The binder covers a patch of a Bacteroidota glyoxalase made mostly of strands and their adjoining loops, where exposed aliphatic side chains lie among charged and polar ones. It is a nanobody, numbered here sequentially along the chain, as is the target.

Target: MNMKVNGILESALYFDDIEEAASFYKNLFDFETLIQNERLIALNIADKQVLLLFKKESSLSPITLPGGGIIPPHDGSGPVHIAFSISSDSYDDWLTRLANHHIETESTVEFNEGRSIYFRDPGNHLVELATPGIWKGLD

Starting nanobody: QVQLQESGGGLVQAGGSLRLSCAVSGIVIRIFNNYWYRQAPGKQRELVAIIRSDGSTDYADSAKGRFTISRDNTKNTVYLQMDNLKPEDTAVYYCNALLREFNYWGQGTQVTVSS

This is the structural model for those sequences.
Amino acid sequence: MNMKVNGILESALYFDDIEEAASFYKNLFDFETLIQNERLIALNIADKQVLLLFKKESSLSPITLPGGGIIPPHDGSGPVHIAFSISSDSYDDWLTRLANHHIETESTVEFNEGRSIYFRDPGNHLVELATPGIWKGLD
Amino acid sequence: QVQLQESGGGLVQAGGSLRLSCAVSGIVIRIFNNYWYRQAPGKQRELVAIIRSDGSTDYADSAKGRFTISRDNTKNTVYLQMDNLKPEDTAVYYCNALLREFNYWGQGTQVTVSS
């Protein structure tokens, strides 16, 4: 009937040390941990999406479920890119928070009517905080 | 490390009540489907009750009307209230949490119902 997706449900980042990665994201963003084991740590993003922090090379084999279903293998390397949306009113507060956490702002840019802050996580992935106005009509 | 720890079992006379608890760490139970199973000696493990992530519940025929599954998301704990217990309810009771490939079991707690 209505064949459309409702959005991006999960994003995945890969690390050598997922405990370190989780500490980074949780301390900076106050994300809730949903699942934590040796292969991955799952973080709740705004009660709408899941950020999966995978240990590199830990998902290279298929996973067979009790009912016979299979989760195919996957892996990733870096650096890759992820962006989180923030309100325009909080932009300066986020710059201050990054500084207070001793996180170097690598770049700040303006795109159309929006602004972005770029920095790195422990896996050297490029993290962006983006205000509305960059992707007109979508953010 | 995910841990599911059952408690509240013991010896009770027929017609009595027990409340089982399953304290959980390492996962957030509100996003899981949570189950109680039981296994009597010489029998296969059987489903007793389900509470789903959306809060809906289901029960095996043998448990309907007598058992109530619930959970407290703030304590990360699942419960099984068992009323009007019968000797045939004697078993080891296991809690289980399932989400996708994440399937966790407790070690079980013994319930013994004497006639």
């Amino acid at each position: 009937m209505n064949m459309k997706v409702n959005g991006i449900l999960e994003s995945a980042l890969y690390f050598d040390d997922i405990e370190e990665a989780a500490s980074f994201y949780k301390n900076l963003f106050d994300f809730e941990t949903l699942i934590q084991n040796e292969r991955l740590i799952a973080l709740n993003i705004a009660d709408k999406q899941v950020l999966l922090l995978f240990k590199k090379e830990s998902s290279l084999s298929p996973i067979t479920l009790p009912g016979g279903g299979i989760i195919p293998p996957h892996d990733g390397s870096g650096p890759v890119h992820i962006a989180f949306s923030i309100s325009s009113d909080s932009y300066d507060d986020w710059l201050t928070r990054l500084a207070n956490h001793h996180i170097e702002t690598e770049s700040t840019v303006e795109f159309n009517e929006g602004r972005s802050i770029y920095f790195r996580d422990p896996g050297n992935h490029l993290v962006e905080l983006a205000t509305p106005g960059i992707w007109k009509g979508l953010d | 490390q995910v841990q599911l720890q059952e408690s509240g079992g013991g010896l009770v006379q027929a017609g009595g009540s027990l409340r089982l608890s399953c304290a959980v760490s390492g996962i957030v139970i509100r996003i899981f489907n949570n189950y109680w199973y039981r296994q009597a000696p010489g029998k296969q493990r059987e489903l007793v009750a389900i509470i789903r992530s959306d809060g809906s519940t289901d029960y095996a025929d043998s448990a309907k009307g007598r058992f109530t599954i619930s959970r407290d998301n703030t304590k990360n704990t699942v419960y099984l209230q068992m009323d009007n217990l019968k000797p045939e309810d004697t078993a080891v009771y296991y809690c289980n949490a399932l989400l996708r490939e994440f399937n966790y079991w407790g070690q079980g707690t013994q319930v013994t119902v004497s006639s």

The nanobody's CDR1 runs alongside target residues Glu32 to Gln36, while its CDR3 reaches from target Ile35 across to Arg39, Leu40, Ile63 and Ile71. All structures and binding changes here come from computation, not from the bench. Every mutation is in the binder and is made on the reference, meaning the best design so far, initially the starting nanobody.

## Design 1: Leu99Phe and Arg100Leu

For Leu99Phe with Arg100Leu, predicted binding to the target is about steady. In CDR3, Phe99 rests against target Ile35, which the leucine only grazed. Leu100 gives up the arginine's salt bridge to target Glu10 and lies on Leu65 instead. Elsewhere, binder Val2 and Gly26 add contacts with target Gln36 and binder Ile27 reaches target Leu34, while binder Glu101 leaves target Ile71. The gains and losses may simply cancel, and the reference stays.

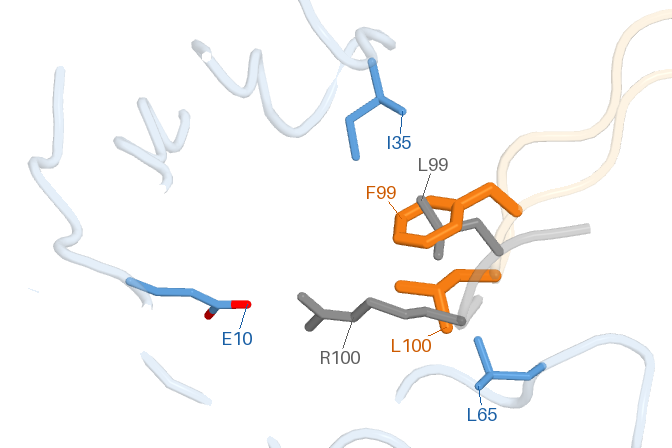
Arg100Leu and Leu99Phe near target Glu10, Ile35 and Leu65, with old side chains in gray, new ones in orange and target residues in blue. Only one of the repeated predictions is pictured each time, with dashes for its possible hydrogen bonds; the discussion ignores those that don't recur across predictions.

## Design 2: Glu101Tyr and Tyr104Phe

Introduced into the reference, Glu101Tyr and Tyr104Phe produce a large loss in predicted binding. Glu101 in CDR3 pairs with target Arg39 and leans on Ile63 and Ile71, whereas binder Tyr104 only brushes target Ile35 and Asn37. The variant cannot be placed reliably on the target. Replacing a well-paired carboxylate with a bulky neutral ring is the likelier cause, though the mutations are not separated.

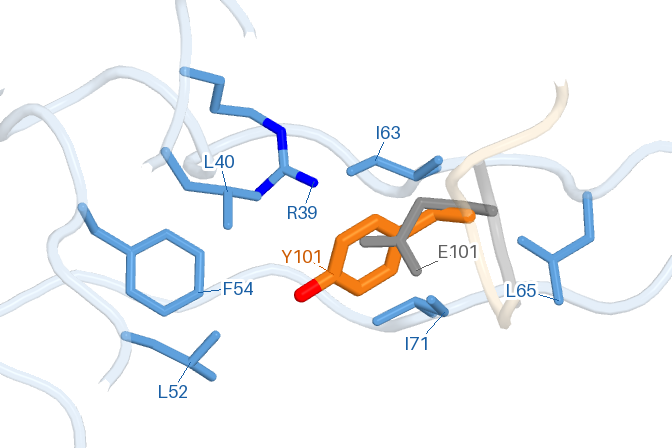
Glu101Tyr among target residues including Arg39, Ile63, Leu65 and Ile71.

## Design 3: Val28Ile and Arg30Gln

According to the prediction, Val28Ile with Arg30Gln makes the binder much worse at holding the target. In CDR1, Val28 sits against target Leu34 and shares a main-chain hydrogen bond with it, and Arg30 forms a salt bridge with target Glu32. No dependable pose emerges for the variant. Glutamine cannot supply the charge, and isoleucine's extra carbon might disturb the close backbone pairing.

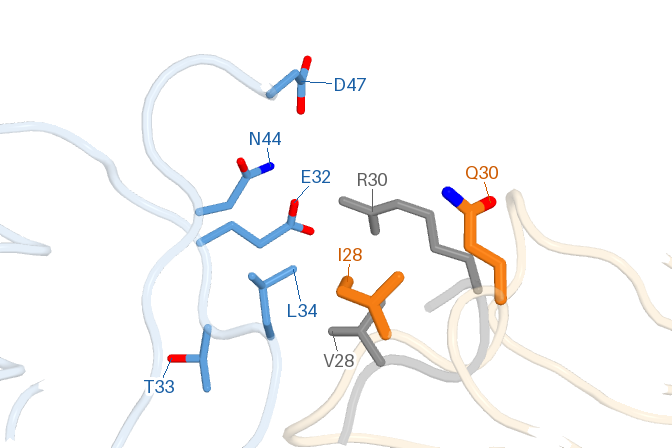
Val28Ile and Arg30Gln beside target Glu32, Thr33 and Leu34.

## Design 4: Arg30Ala and Glu101Asp

Versus the reference, the Arg30Ala and Glu101Asp variant is probably the weaker binder. Its position on the target is uncertain, so I can only reason from the old contacts. Alanine removes the salt bridge to target Glu32. Aspartate keeps the negative charge but is a methylene shorter, perhaps too short to reach target Arg39 while lying against Ile63 and Ile71.

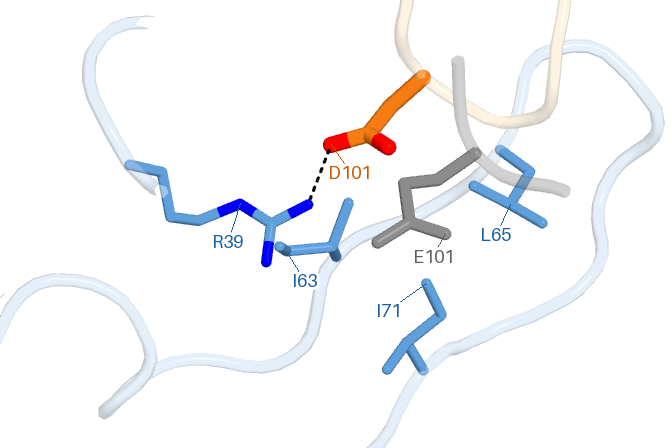
Glu101Asp with target Arg39, Ile63, Leu65 and Ile71.

## Design 5: Ile31Thr and Glu101Ser

Relative to the reference, Ile31Thr with Glu101Ser greatly weakens the predicted association. Ile31 in CDR1 covers target Leu34 and Ile35, and threonine would bring a hydroxyl to that greasy surface. Serine at binder position 101 has neither the charge for target Arg39 nor the length for the neighboring isoleucines. Either could explain why no convincing complex is found.

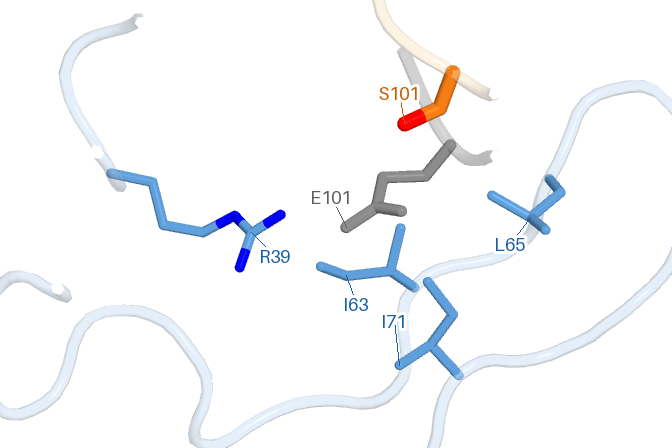
Glu101Ser near target Arg39, Ile63, Leu65 and Ile71.

## Design 6: Phe32Asn and Leu99Phe

For Phe32Asn with Leu99Phe, predicted binding is higher. Target Ile35 effectively changes aromatic partners: it loses Phe32 of CDR1, where the asparagine makes no lasting contact, and gains Phe99 of CDR3. Binder Phe102 also picks up target Asn37, while binder Glu101 lets go of target Ile71. A ring may cover Ile35 better from position 99, but Leu99Phe was also part of the neutral design 1, so I would not credit it alone. This design becomes the reference.

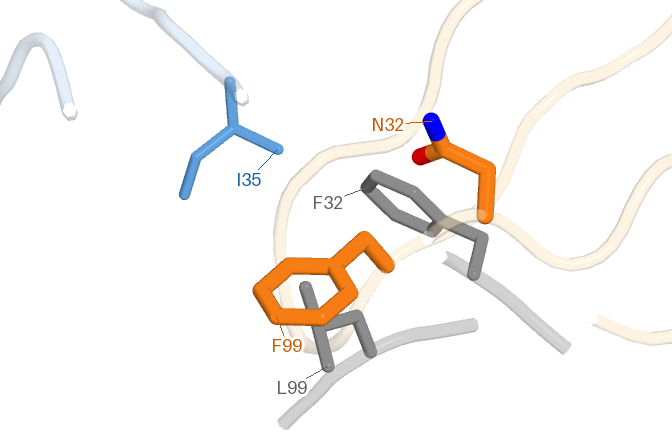
Leu99Phe and Phe32Asn around target Ile35.

## Design 7: Gly26Ala and Tyr104Trp

Introduced into the new reference, Gly26Ala and Tyr104Trp produce a loss in predicted binding. Both original residues hydrogen-bond to target Gln36 in this reference, Gly26 through its own backbone and Tyr104 to the glutamine's backbone. Ala26 merely skims target Thr33 and Gln36, and Trp104 lies on target Ile35 without the hydrogen bond. Nonpolar contact seems a poor exchange for these directional interactions.

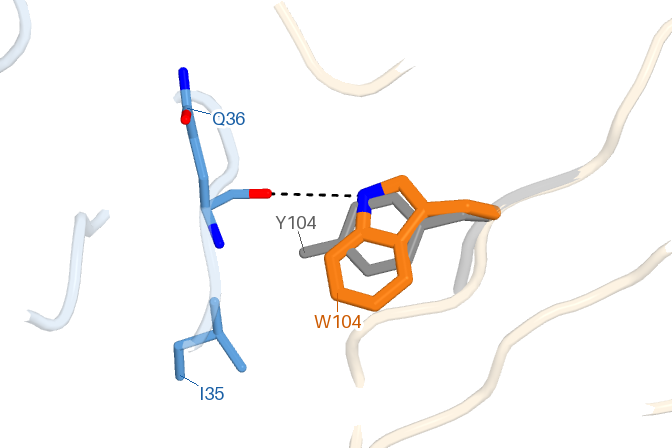
Tyr104Trp next to target Ile35 and Gln36.

## Design 8: Ile31Trp and Glu101Ile

According to the prediction, Ile31Trp with Glu101Ile makes the binder far worse at holding the target. Tryptophan may be too large for the spot where binder Ile31 meets target Leu34. Isoleucine could in principle suit target Ile63 and Leu65, which Glu101 now lies against, but it offers Arg39 no counter-charge. With no trustworthy pose, both explanations remain inferences.

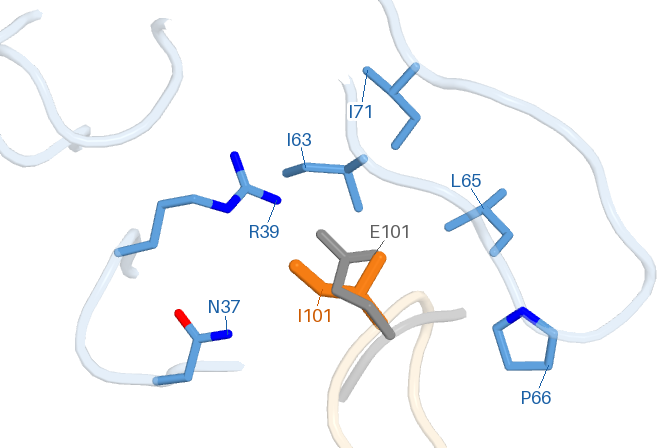
Glu101Ile, overlaid on the reference pose, with target Arg39, Ile63, Leu65 and Ile71.

## Design 9: Arg100Trp and Glu101Lys

Versus the reference, the Arg100Trp and Glu101Lys variant is probably a much weaker binder. Arg100 by now has only glancing contact with target Leu65, Pro66 and Ile71, so there is little to lose there, although a tryptophan might crowd the site. Lys101 would face target Arg39 with a like charge. I suspect that repulsion, but the variant finds no well-defined pose in which to check it.

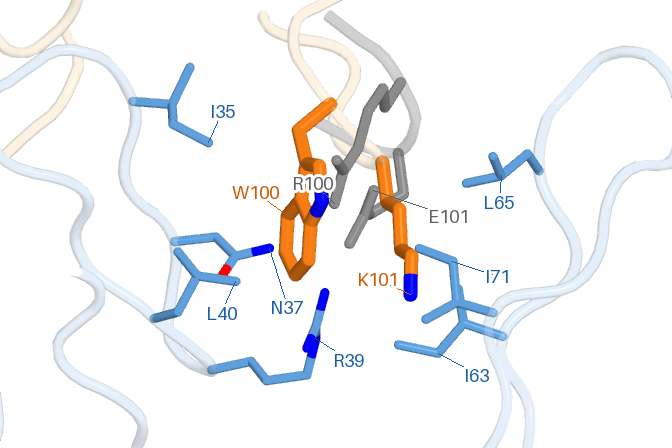
Glu101Lys and Arg100Trp, superimposed on the reference pose, near target Arg39, Ile63, Leu65 and Ile71.

## Design 10: Thr57Ile and Arg100Leu

Relative to the reference, Thr57Ile with Arg100Leu strengthens the predicted association. Position 57 in CDR2 stays clear of the target with either residue. Leu100 settles onto target Leu65, replacing a loosely placed charge with a matching aliphatic side chain. Unlike in design 1, the arginine here has no salt bridge to surrender, which may explain the different result, though an indirect effect of Ile57 is possible. Both mutations join the reference.

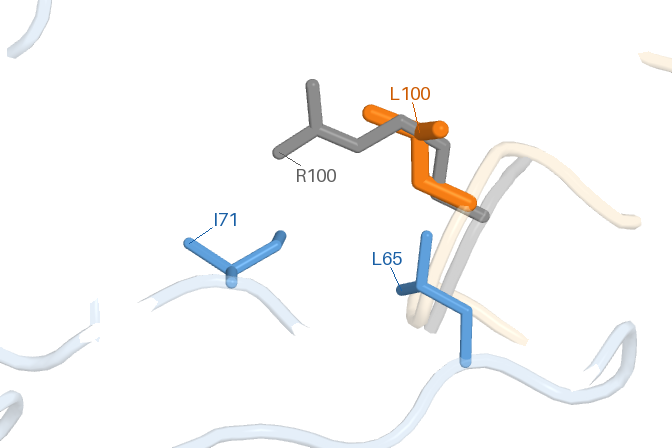
Arg100Leu beside target Leu65 and Ile71.

## Design 11: Asp58Asn and Leu98Gln

For Asp58Asn with Leu98Gln, predicted binding is essentially unchanged. Position 58 in CDR2 makes no persistent contact before or after, and Gln98 in CDR3 loses only the leucine's faint touch on target Pro66. That fits two positions at or beyond the rim of the interface. Neither mutation is kept from this design.

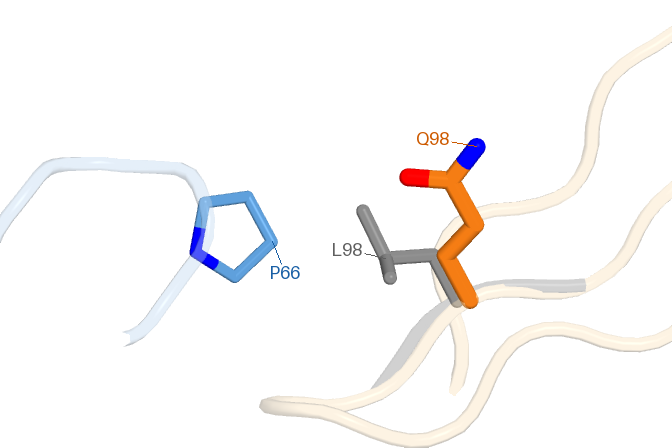
Leu98Gln near target Pro66.

## Design 12: Gly26Asp and Phe102Val

Introduced into the reference, Gly26Asp and Phe102Val produce a steep loss in predicted binding. Phe102 in CDR3 spreads across target Ile35, Gln36, Asn37 and Leu40, an area valine is unlikely to cover. Aspartate adds bulk and charge where the backbone of binder Gly26 approaches target Gln36. The variant has no reliable pose, and either change could be responsible.

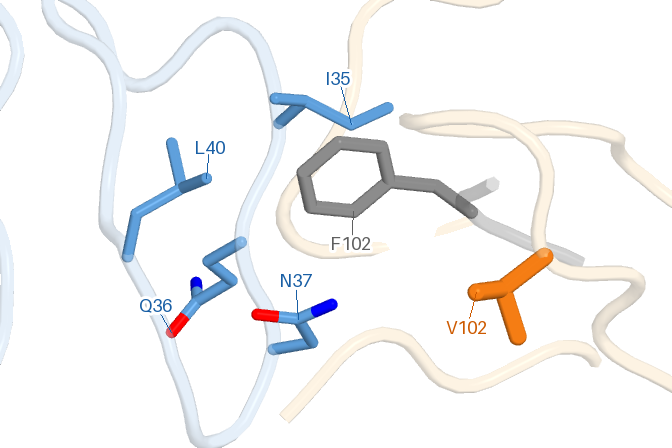
Phe102Val, overlaid on the reference pose, with target Ile35, Gln36, Asn37 and Leu40.

## Design 13: Ile31Met and Leu98Trp

According to the prediction, Ile31Met with Leu98Trp makes the binder worse at holding the target. Met31 keeps contact with target Leu34 but loses Ile35, suggesting that isoleucine's branched shape matters as well as its hydrophobicity. Trp98 does rest on target Pro66, usually a comfortable pairing for an aromatic ring, but that added contact does not bring the design level with the reference.

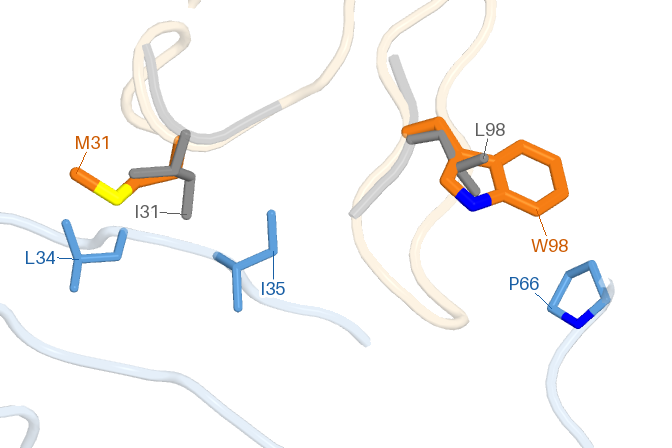
Ile31Met and Leu98Trp with target Leu34, Ile35 and Pro66.

## Design 14: Ile31Thr and Leu100Ile

Versus the reference, the Ile31Thr and Leu100Ile variant is probably by far the weaker binder. Ile100 still meets target Leu65, but Thr31 loses target Ile35 and scarcely reaches Leu34. The neighborhood loosens too: binder Ile27 leaves target Leu34, binder Val2 leaves target Gln36, and binder Gly26 shifts its hydrogen bond to that glutamine's main chain. This points toward the smaller, more polar residue at 31, without clearing Ile100.

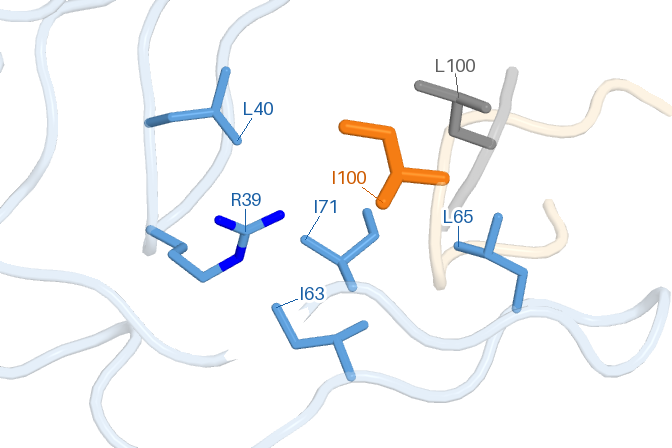
Leu100Ile among target Arg39, Leu40, Ile63, Leu65 and Ile71.

## Design 15: Ile27Phe and Val28Met

Relative to the reference, Ile27Phe with Val28Met weakens the predicted association. Phe27 retains target Ile35 but loses Leu34. Met28 keeps the valine's contacts with target Glu32 and Leu34 and adds a main-chain hydrogen bond to Thr33, yet binder Arg30 loses its salt bridge to target Glu32. The larger side chains appear to reseat CDR1 at more cost than the extra bond repays.

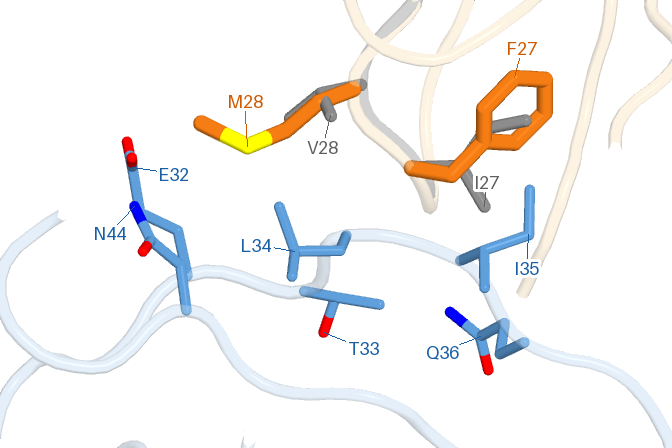
Val28Met and Ile27Phe along target Glu32, Thr33, Leu34, Ile35 and Gln36.

## Design 16: Asn34Leu and Leu98Gln

For Asn34Leu with Leu98Gln, predicted binding is higher. Binder position 34, in CDR1, has no sustained target contact as either residue, and Gln98 again drops the slight contact with target Pro66. The contacts do not explain the gain. Leu98Gln was part of the neutral design 11, so Leu34 might act within the nanobody, alone or together with Gln98, by supporting the loops. Both mutations enter the reference.

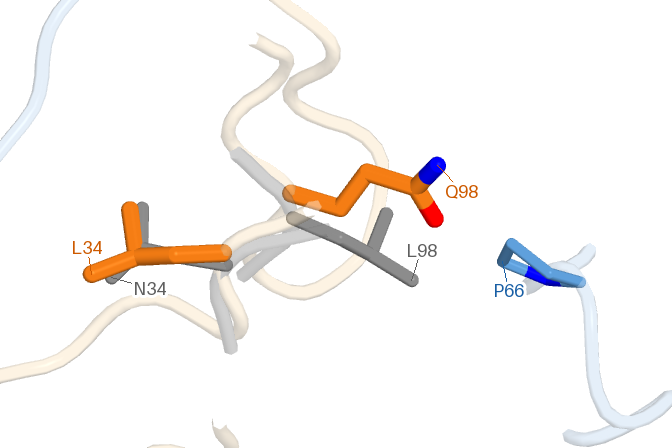
Leu98Gln and Asn34Leu, shown with target Pro66.

## Design 17: Arg30Phe and Tyr104Leu

Introduced into the reference, Arg30Phe and Tyr104Leu produce a large loss in predicted binding. Phenylalanine cannot replace the salt bridge to target Glu32. Leucine lacks both the ring that Tyr104 lays on target Ile35 and a side-chain donor for the backbone of Gln36. With a polar anchor removed from each of the two loops, the variant has no credible pose, and the reference stands.

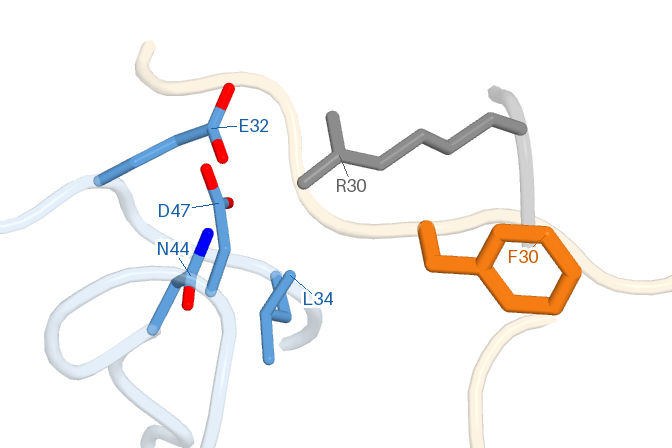
Arg30Phe, superimposed on the reference pose, near target Glu32, Leu34, Asn44 and Asp47.

## What the target asks of a binder

The best design overall is design 16, which carries Phe32Asn, Asn34Leu, Thr57Ile, Leu98Gln, Leu99Phe and Arg100Leu. It is predicted to bind far better than the starting nanobody, although confidence in its modelled interface is only moderate.

Final nanobody: QVQLQESGGGLVQAGGSLRLSCAVSGIVIRINNLYWYRQAPGKQRELVAIIRSDGSIDYADSAKGRFTISRDNTKNTVYLQMDNLKPEDTAVYYCNAQFLEFNYWGQGTQVTVSS

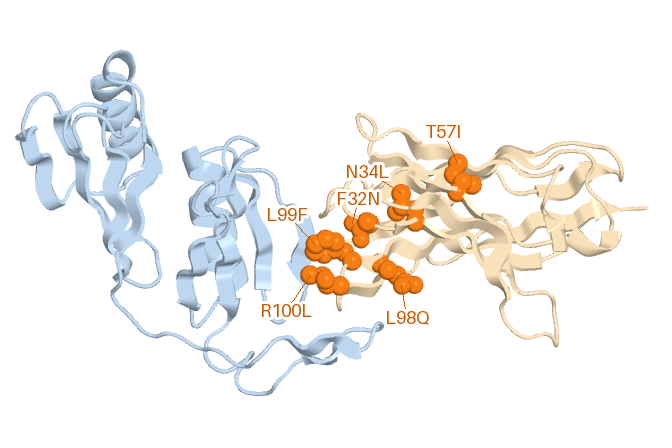
The final complex, with the target in pale blue, the binder in pale orange and the side chains that differ from the start as orange spheres.

The predictions favor close nonpolar coverage of target Leu34 and Ile35. CDR1 supplies it with the compact, branched Ile27, Val28 and Ile31, while CDR3 brings the rings of Phe99, Phe102 and Tyr104 onto Ile35, with Phe102 extending to target Leu40. Binder Leu100 adds an aliphatic partner for target Leu65.

Around that core they favor matched polar groups: binder Arg30 against target Glu32, and binder Glu101 against target Arg39. Hydrogen bonds tie the binder's Val28 backbone to target Leu34, its Gly26 and Tyr104 to target Gln36, and its framework Gln1 to target Glu19.

Because mutations came in pairs, the warnings rest on recurring patterns rather than isolated effects. Every design that replaced binder Gly26, Val28, Arg30, Ile31, Glu101 or Tyr104 lost predicted binding, as did the single designs altering Ile27 or Phe102. The predictions therefore argue against removing or reversing either charge, enlarging the residues that lie along the target strand, making position 31 polar, or shrinking the ring at 102.